The target is an HTH LytTR-type domain-containing protein from Cytophagales.

Target sequence: MEKNFTPPLLVLSLSTPTTSVPIGAYEYARPADILYCQGDRNYSHVHLTNGRRVIVSLTLSILEARLAHGKFLRANRSNLLNMHHIKSYDGLRITLINGITVEVARRRRREVRVSLRLFSEKFYLKKKRCA

Starting nanobody binder, numbered sequentially along the chain: QVQLQESGGGLVQAGGSLRLSCAASGSSYTLNGMGWYRQAPGKQRELVAHSTSGGGPYYADSVKGRFTISRDNAKNTVYLQMNSLKPEDTAVYYCNANYGGPGGIFYDYWGQGTQVTVSS

Structure prediction before any mutation:
């Protein structure tokens, strides 16, 4: 376990869409280029915005941890969504910009609404901080 | 309130190019993303390309490699460069702007549309 590098706090605050993250299978991806990740037992499917799908032998939980610096939302045990690519949430399903819908696990629906509210208000509150 | 104005549509021969632009104005909310959708007669509106402030560009499979979306964030303007146009690209192209707002609500706004016609 102690083989893991603990990144400096400054590095975490500097995360940008251009910083690549190892997603497995000797592939790197910028969090911004990941549309969503889908778990399938011991494999995960990383769906990129360029249409590529990378199949990796990492669990969704491992990918979630590696993408923790980005704005990703766990909708259910099988789906990890990039919040920047969410178009809407109706209380049951999240719709991504490409039209795919993902059902939010029943016990997570309120938590997901809270997460999306904080994500949305972060953009709104940035305008107000200038005062 | 929010106003979206598309421009750059028109008639072009197959294999030609067009550049669409769309400027968004009139919202106090932070712009989350802008994109292009299209609708051909008798068909459903479909996503063509989308760009968010925190995400990389997305393209529909039918246009990937031929179309390029770009943004000028200072002007809240999105562009769609359309190359190697085909007759099946003929449609009304709509600009979409998505704003993040309070309460976890995303607001979608649509332009009036610009006609793109590709002759065979």
């Amino acid at each position: 376990m102690e083989k893991n590098f603990t990144p400096p706090l400054l590095v975490l605050s500097l995360s940008t869409p251009t910083t690549s993250v190892p997603i497995g299978a000797y592939e790197y991806a910028r969090p911004a280029d990941i549309l969503y990740c889908q778990g399938d037992r011991n494999y995960s499917h990383v769906h990129l915005t360029n249409g590529r799908r990378v199949i990796v032998s990492l669990t969704l939980s491992i990918l979630e941890a590696r993408l923790a610096h980005g704005k990703f939302l766990r909708a259910n045990r099988s789906n990890l969504l990039n919040m920047h690519h969410i178009k809407s949430y109706d209380g049951l399903r999240i719709t991504l910009i490409n039209g795919i819908t993902v059902e939010v696990a029943r016990r997570r629906r309120r938590e997901v609404r809270v997460s999306l509210r904080l994500f949305s208000e972060k953009f709104y509150l940035k305008k107000k901080r200038c005062a | 309130q929010v106003q979206l104005q598309e421009s750059g549509g028109g008639l072009v021969q197959a294999g030609g190019s067009l550049r669409l632009s769309c400027a968004a104005s009139g919202s106090s909310y932070t712009l989350n993303g802008m994109g292009w959708y299209r609708q051909a007669p008798g068909k459903q509106r479909e996503l063509v390309a989308h760009s968010t402030s925190g995400g990389g560009p997305y393209y529909a499979d039918s246009v990937k490699g031929r179309f390029t979306i770009s943004r000028d964030n200072a002007k809240n303007t999105v562009y769609l460069q359309m190359n190697s146009l085909k007759p099946e690209d003929t449609a009304v192209y709509y600009c979409n702007a998505n704003y993040g707002g309070p309460g976890g609500i995303f607001y979608d706004y649509w332009g009036q549309g610009t006609q793109v016609t590709v002759s065979s």

All structures and outcomes here are computed by comparing modelled interfaces, and none is measured.

Step 1. Should a binder with T30D in CDR1 and T52I in CDR2 bind worse than the starting design, our first reference?

Prediction: Yes, worse. One threonine becomes acidic and the other hydrophobic, but neither design has a reliable modelled position on the target, so contacts cannot explain the drop.

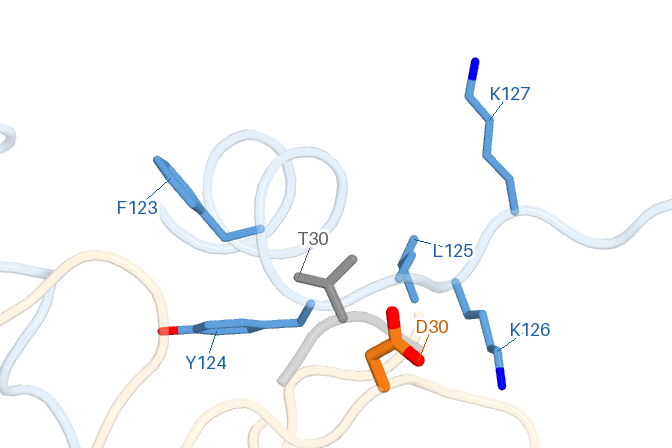
T30D near target Phe123 through Lys127, with the old side chain in gray, the new one in orange and target residues in blue. These views use one predicted model apiece and draw its polar contacts as dashes; only those that persist from model to model count as bonds in the text.

Step 2. Consider T52S and G56L, both in CDR2. Do they raise, lower or preserve binding?

Prediction: They lower it. Binder position 52 loses a methyl group while position 56 trades flexible glycine for bulky leucine. Placement remains uncertain, and either change could be responsible.

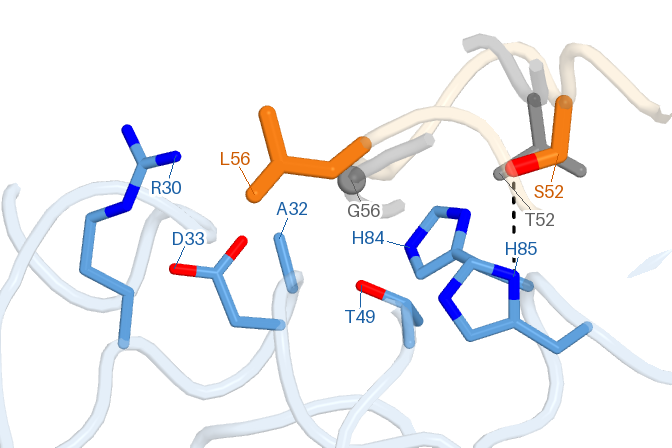
T52S and G56L, with target Arg30, Ala32, Asp33, Thr49, His84 and His85.

Step 3. Should G54F, in CDR2, go into the affinity-maturation round?

Prediction: No; it seems to undermine binding. An aromatic ring replaces glycine, with no dependable contacts to interpret before or after.

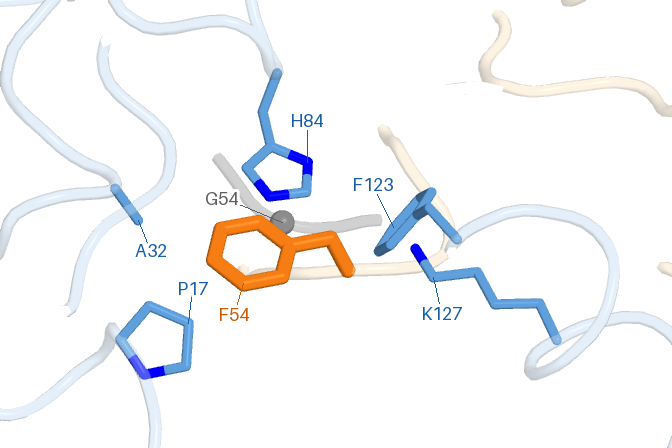
G54F, with target Pro17, Ala32, His84, Phe123 and Lys127.

Step 4. Would G54L, at the same position, bind worse than the reference?

Prediction: Yes, this is also worse. Since both leucine and phenylalanine lose ground, the loop may need glycine's small size or backbone freedom, though the docking is too uncertain to confirm that.

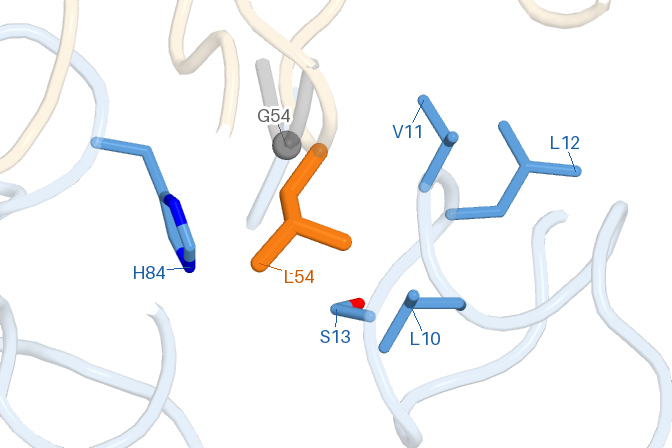
G54L, with target Leu10 through Ser13 and His84.

Step 5. What do G56Q and Y58F, both in CDR2, do to binding?

Prediction: They lower it. The pair adds an amide side chain and removes a tyrosine hydroxyl. The binder still finds no settled position, leaving the cause open.

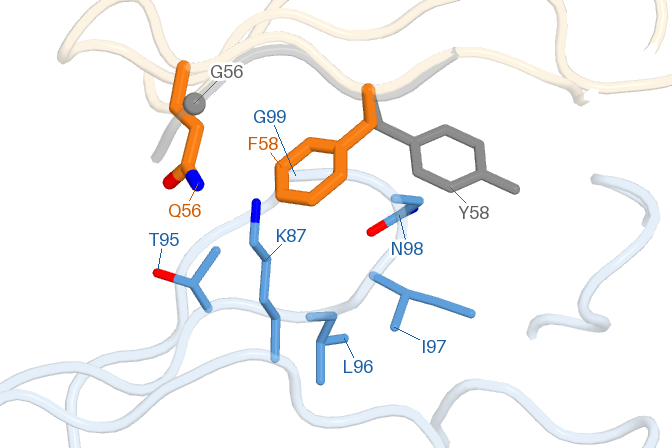
G56Q and Y58F, with target Lys87 and Thr95 through Gly99, the old binder overlaid on the new pose.

Step 6. Is S28E, in CDR1, worth including in affinity maturation?

Prediction: It is optional; binding seems unaffected. The added negative charge neither anchors the binder nor carries an evident cost. The reference keeps Ser28.

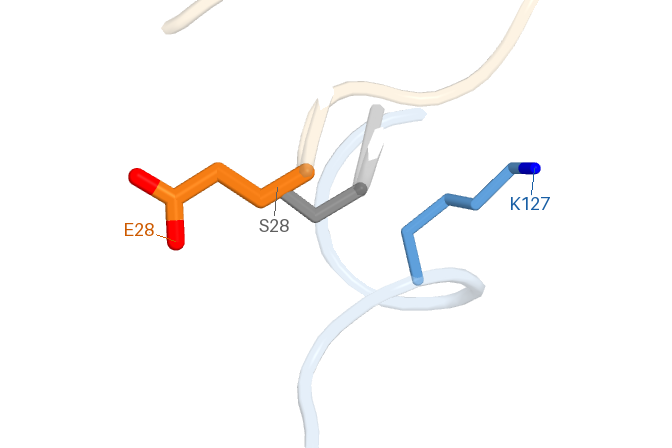
S28E, with target Lys127.

Step 7. Should Y59L in CDR2 with D108E in CDR3 bind worse than the reference?

Prediction: Yes, worse. An aromatic side chain becomes aliphatic and an acidic one grows longer, but no trustworthy interface shows which matters. The starting design remains the reference.

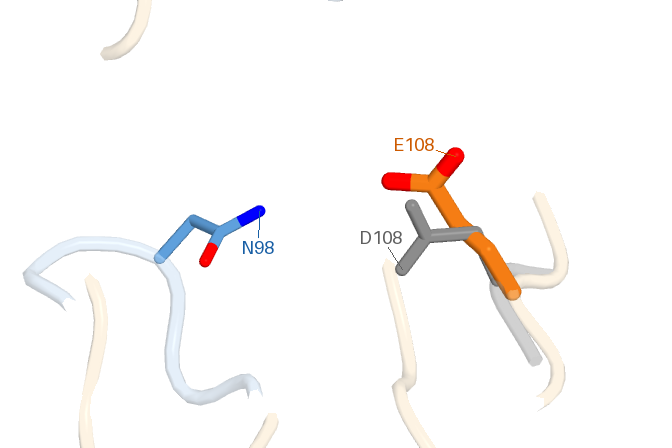
D108E, with target Asn98, the old binder overlaid on the new pose.

Step 8. Consider N98I, in CDR3. Does it raise, lower or preserve binding?

Prediction: It raises it. The binder, previously unsettled, now docks convincingly, with its Ile98 resting against Lys87 on a target strand. Lysine has a long hydrocarbon stem beneath its charged tip, which plausibly suits isoleucine better than polar asparagine. This design becomes the reference.

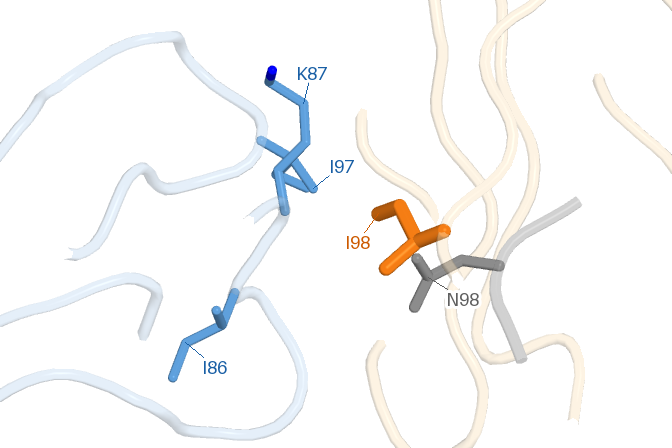
N98I, with target Ile86, Lys87 and Ile97.

Step 9. Should G55D in CDR2, with G101N and Y107D in CDR3, go forward to maturation?

Prediction: They are optional; binding seems about the same. Binder Gly55 grazes target Ala32, His84 and His85, whereas Asp55 sits against Ala32. Binder position 101 has no stable contact either way, and position 107 only brushes target Lys87, even as an acid. Binder Asn32 gains contact with target Tyr124, but binder Gly56 loses a backbone hydrogen bond to target Ala32. These effects may cancel, and the reference stays.

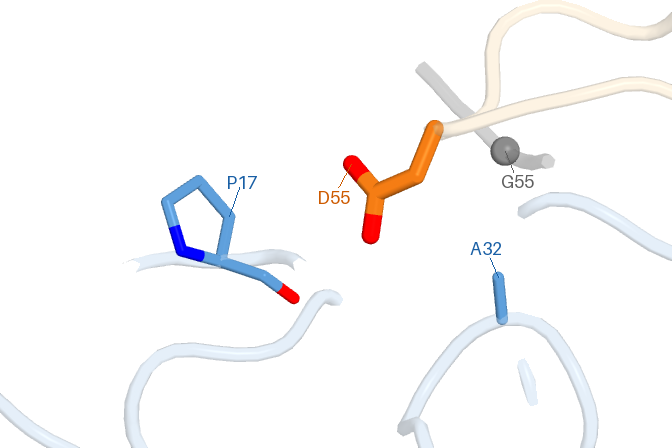
G55D, with target Pro17 and Ala32, the old binder overlaid on the new pose.

Step 10. Would T52A in CDR2 with G101R in CDR3 bind worse than the reference?

Prediction: Yes, far worse, and the binder can no longer be placed reliably. Its Thr52 lies against target His84 and hydrogen-bonds to that residue's backbone, a bond alanine's side chain cannot make. Binder Gly101 has no regular partner, but arginine adds bulk and positive charge facing a site that already carries basic residues. Either could explain the loss.

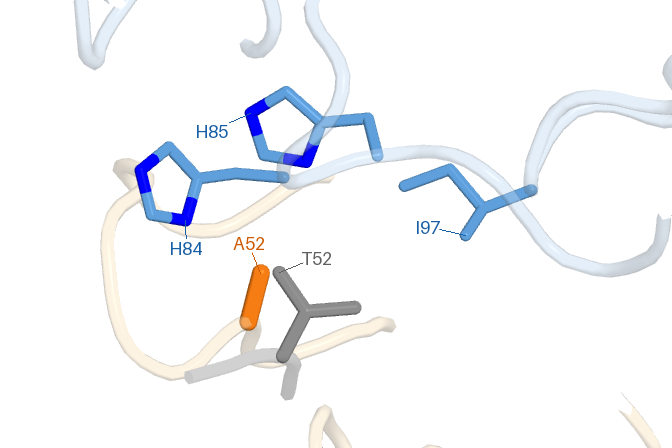
T52A, with target His84, His85 and Ile97.

Step 11. Take S53I in CDR2 and G103D in CDR3. Is binding raised, lowered or preserved?

Prediction: It is raised by a large margin. Binder Ile53 keeps serine's backbone hydrogen bond to target His84 and its contact with Phe123, a ring that should suit a hydrophobic neighbor. Binder Gly103 only skims Arg113 and Arg117 on a target helix, while Asp103 forms a salt bridge with Arg113. The pose shifts, binder Asn32 gains a hydrogen bond to target Ser120, and binder Ile105 settles against Arg113. The charge pairing is an attractive explanation, but the changes arrive together. Both enter the reference.

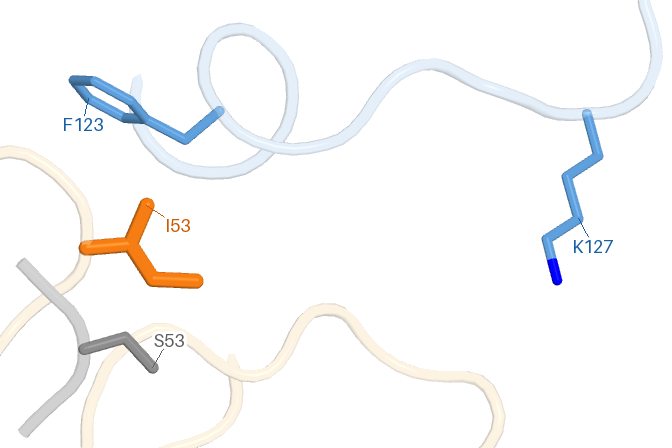
S53I, with target Phe123 and Lys127.

Step 12. Does D103Q, in CDR3, belong in the maturation round?

Prediction: No; it seems to weaken binding. Neutral glutamine gives up the salt bridge and makes only glancing contact with target Arg113 and Arg117. Binder Ile105 also leaves Arg113, and a new contact between binder Tyr58 and target Leu35 does not compensate. This single change suggests that the negative charge matters, so Asp103 stays.

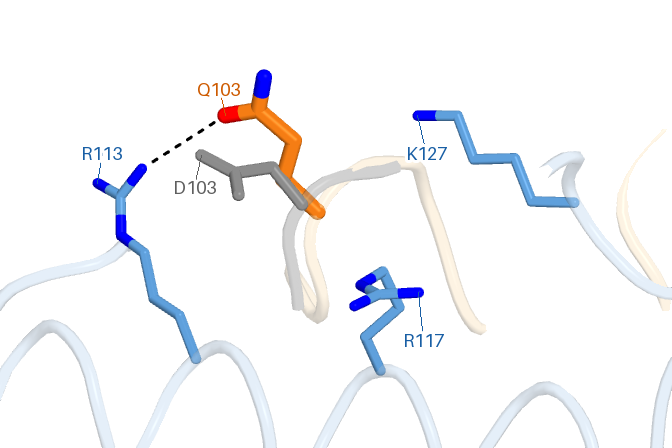
D103Q, with target Arg113, Arg117 and Lys127.

Step 13. Should N32D in CDR1 with G104V in CDR3 bind worse than the reference?

Prediction: Yes, far worse, with no dependable docking left. In the reference, binder Asn32 hydrogen-bonds to target Ser120, and binder Gly104 lies lightly against target Tyr89, Arg113, Leu116 and Arg117. Aspartate removes a side-chain hydrogen-bond donor, and valine could crowd or stiffen the loop. This step cannot separate the two.

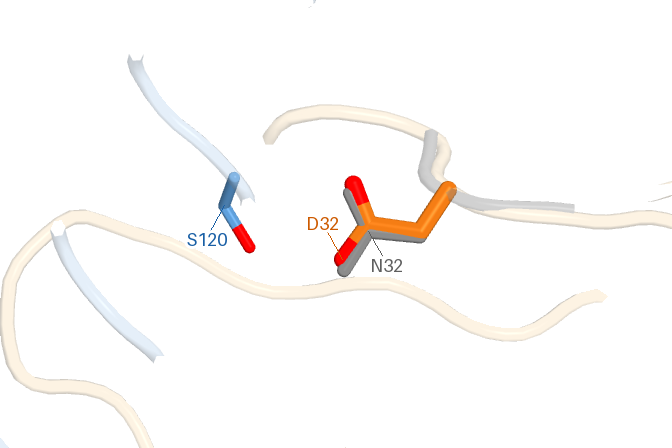
N32D, with target Ser120, the variant overlaid on the earlier design's pose.

Step 14. Consider G56T in CDR2 alongside G104V in CDR3. Which way does binding move?

Prediction: It falls sharply. The pose shifts, and binder Thr56, where glycine only grazed target Ala32, hydrogen-bonds to target Ala32, Asp33 and Thr49. Binder Thr52 bonds to target His85, and binder Leu47 and Tyr58 meet target Asn98. However, binder Val104 has no lasting contact, and the binder loses the links from its Asn32 to Ser120, Leu47 to Ile97 and Ile105 to Tyr89. The new contacts appear to be a poor exchange, and the reference is unchanged.

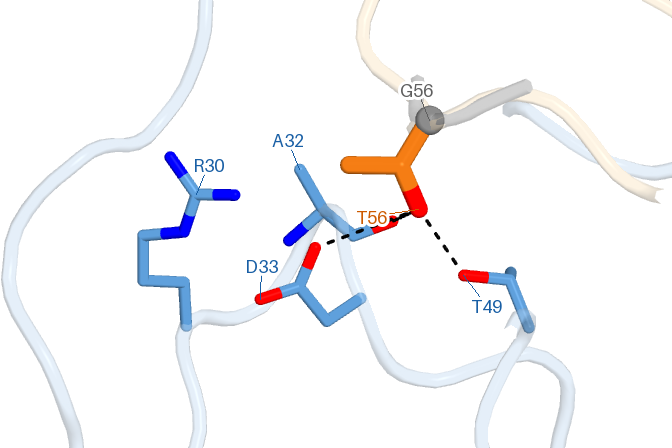
G56T, with target Arg30, Ala32, Asp33 and Thr49, the old binder overlaid on the new pose.

Step 15. Should S28T and N32D, both in CDR1, go into maturation?

Prediction: No; they seem to undermine binding severely, and the placement becomes unreliable. Binder Ser28 has no consistent target contact, whereas Asn32 bonds to target Ser120. N32D is shared with step 13, making aspartate the likelier cause, although it is not tested alone.

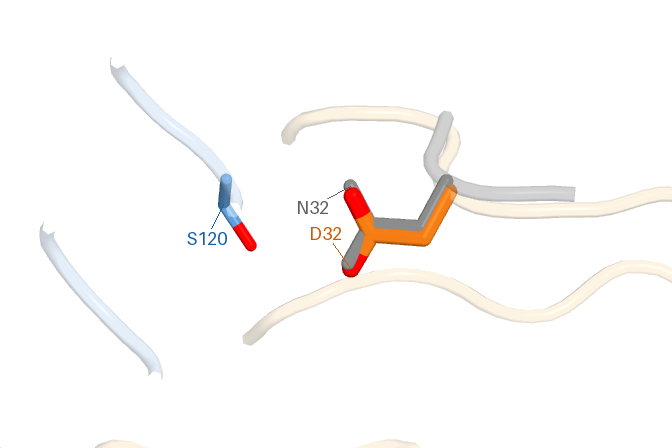
N32D, with target Ser120, the variant superimposed on the earlier design's pose.

Step 16. Would G56T on its own bind worse than the reference?

Prediction: No, about the same. Binder Thr56 turns glycine's faint touch on target Ala32 into closer contact, to no evident benefit, and is not adopted here. Its neutrality points to G104V, alone or in combination, as the source of the loss in step 14.

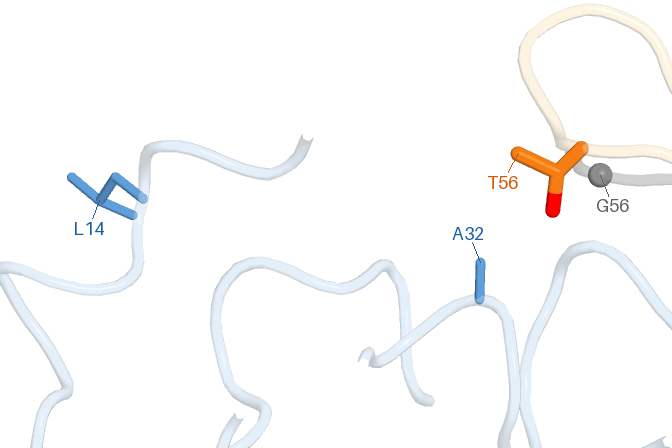
G56T, with target Leu14 and Ala32.

Step 17. Consider P57I and Y58A in CDR2, with F106W in CDR3. Do they raise, lower or preserve binding?

Prediction: They raise it. Binder Ile57 just reaches target Ile97, where proline had no steady partner. Binder Ala58 keeps tyrosine's contact with Ile97 but gives up those with target Ala32, Thr49 and His85, hydrogen bonds included. Binder Trp106, like phenylalanine, lies against target Ile86, Ser88, Leu116 and Phe119 and pairs backbones with Tyr89. It adds Lys87 and Ser120 while packing less against Tyr89. The larger ring may better fill this largely hydrophobic space between strand and helix.

The pose also shifts. Binder Tyr37 bonds to target Lys87 instead of Ile97, binder His50 meets Lys87, and binder Thr52 gains contact with Ile97 as Leu47 loses it. Binder Asn32 loses its bond to target Ser120, so that bond is apparently not indispensable. No change can take sole credit, and all three join the reference.

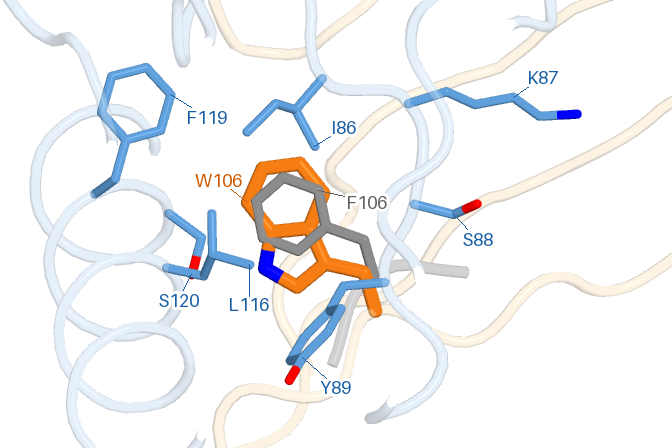
F106W, with target Ile86 through Tyr89, Leu116, Phe119 and Ser120.

Step 18. Should I53F and G56T, both in CDR2, go into the maturation round?

Prediction: Yes; they seem to boost binding. Binder Ile53 lies against target Phe119, Ser120, Phe123 and Tyr124, yet Phe53 only brushes Tyr124. Binder Thr56 rests on target His84, which glycine merely grazed along with His85 and Ile97. As the pose shifts, binder Thr30 reaches target Leu125, and binder Asn32 regains its bond to Ser120 and contacts Tyr124. Binder Tyr37 and His50 let go of Lys87, and Thr52 loses its bond to His84.

The gain may come from this repositioning, since Phe53's own contacts do not explain it. G56T was neutral in step 16, but on a different reference, so the credit remains shared. Both changes are kept.

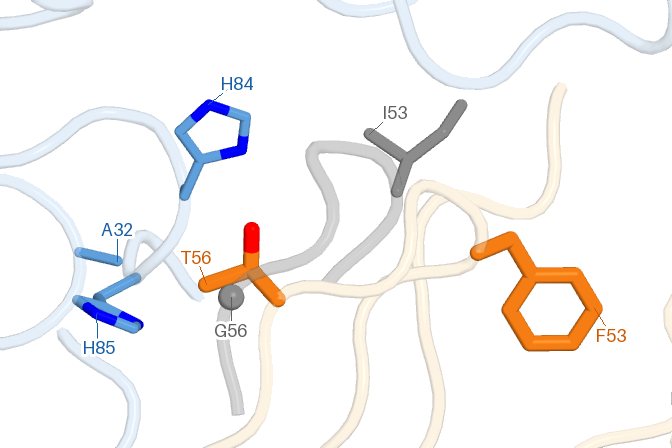
I53F and G56T, with target Ala32, His84 and His85, the old binder overlaid on the new pose.

This last design is the best overall, with a confidently modelled interface and predicted binding far better than the start. It carries S53F, G56T, P57I, Y58A, N98I, G103D and F106W.

Final binder sequence: QVQLQESGGGLVQAGGSLRLSCAASGSSYTLNGMGWYRQAPGKQRELVAHSTFGGTIAYADSVKGRFTISRDNAKNTVYLQMNSLKPEDTAVYYCNAIYGGPDGIWYDYWGQGTQVTVSS

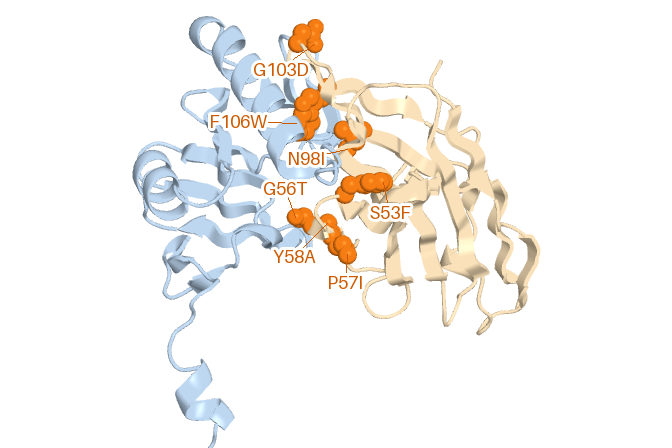
The final complex, with the target in pale blue, the binder in pale orange and side chains that differ from the start as orange spheres.

For this target, the predictions favor a hydrophobic CDR3 with acidic partners for nearby basic residues. A large aromatic at binder position 106 fits among target Ile86, Ser88, Leu116, Phe119 and Ser120, with hydrogen bonds to the backbones of Tyr89 and Leu116. Beside it, binder Ile105 covers target Tyr89, Asp90 and Arg113. Target Lys87 takes both a hydrophobic neighbor, binder Ile98, and a salt bridge from binder Asp108. Aspartate is preferred to glutamine at binder position 103, although its salt bridge to Arg113 is not among the final model's contacts.

Around that core, the models favor modest polar side chains: binder Asn32 bonding to target Ser120, Thr30 and Thr52 against Tyr124, and Thr56 against His84. Binder Tyr37, Leu47 and His50 gather around target Ile97. At the edges, binder Ala58 and Asp61 meet target Thr49 and Asn50, while framework Asn73 and Asn76 hydrogen-bond to target Lys126.

The predictions argue against bulky hydrophobic replacements for binder Gly54, though that evidence comes from uncertain poses. They also disfavor valine at 104, aspartate at 32 and replacing Thr52, each tested only alongside another change. Extra CDR2 hydrogen bonds are not expected to help if they come at the cost of the CDR1 and CDR3 contacts.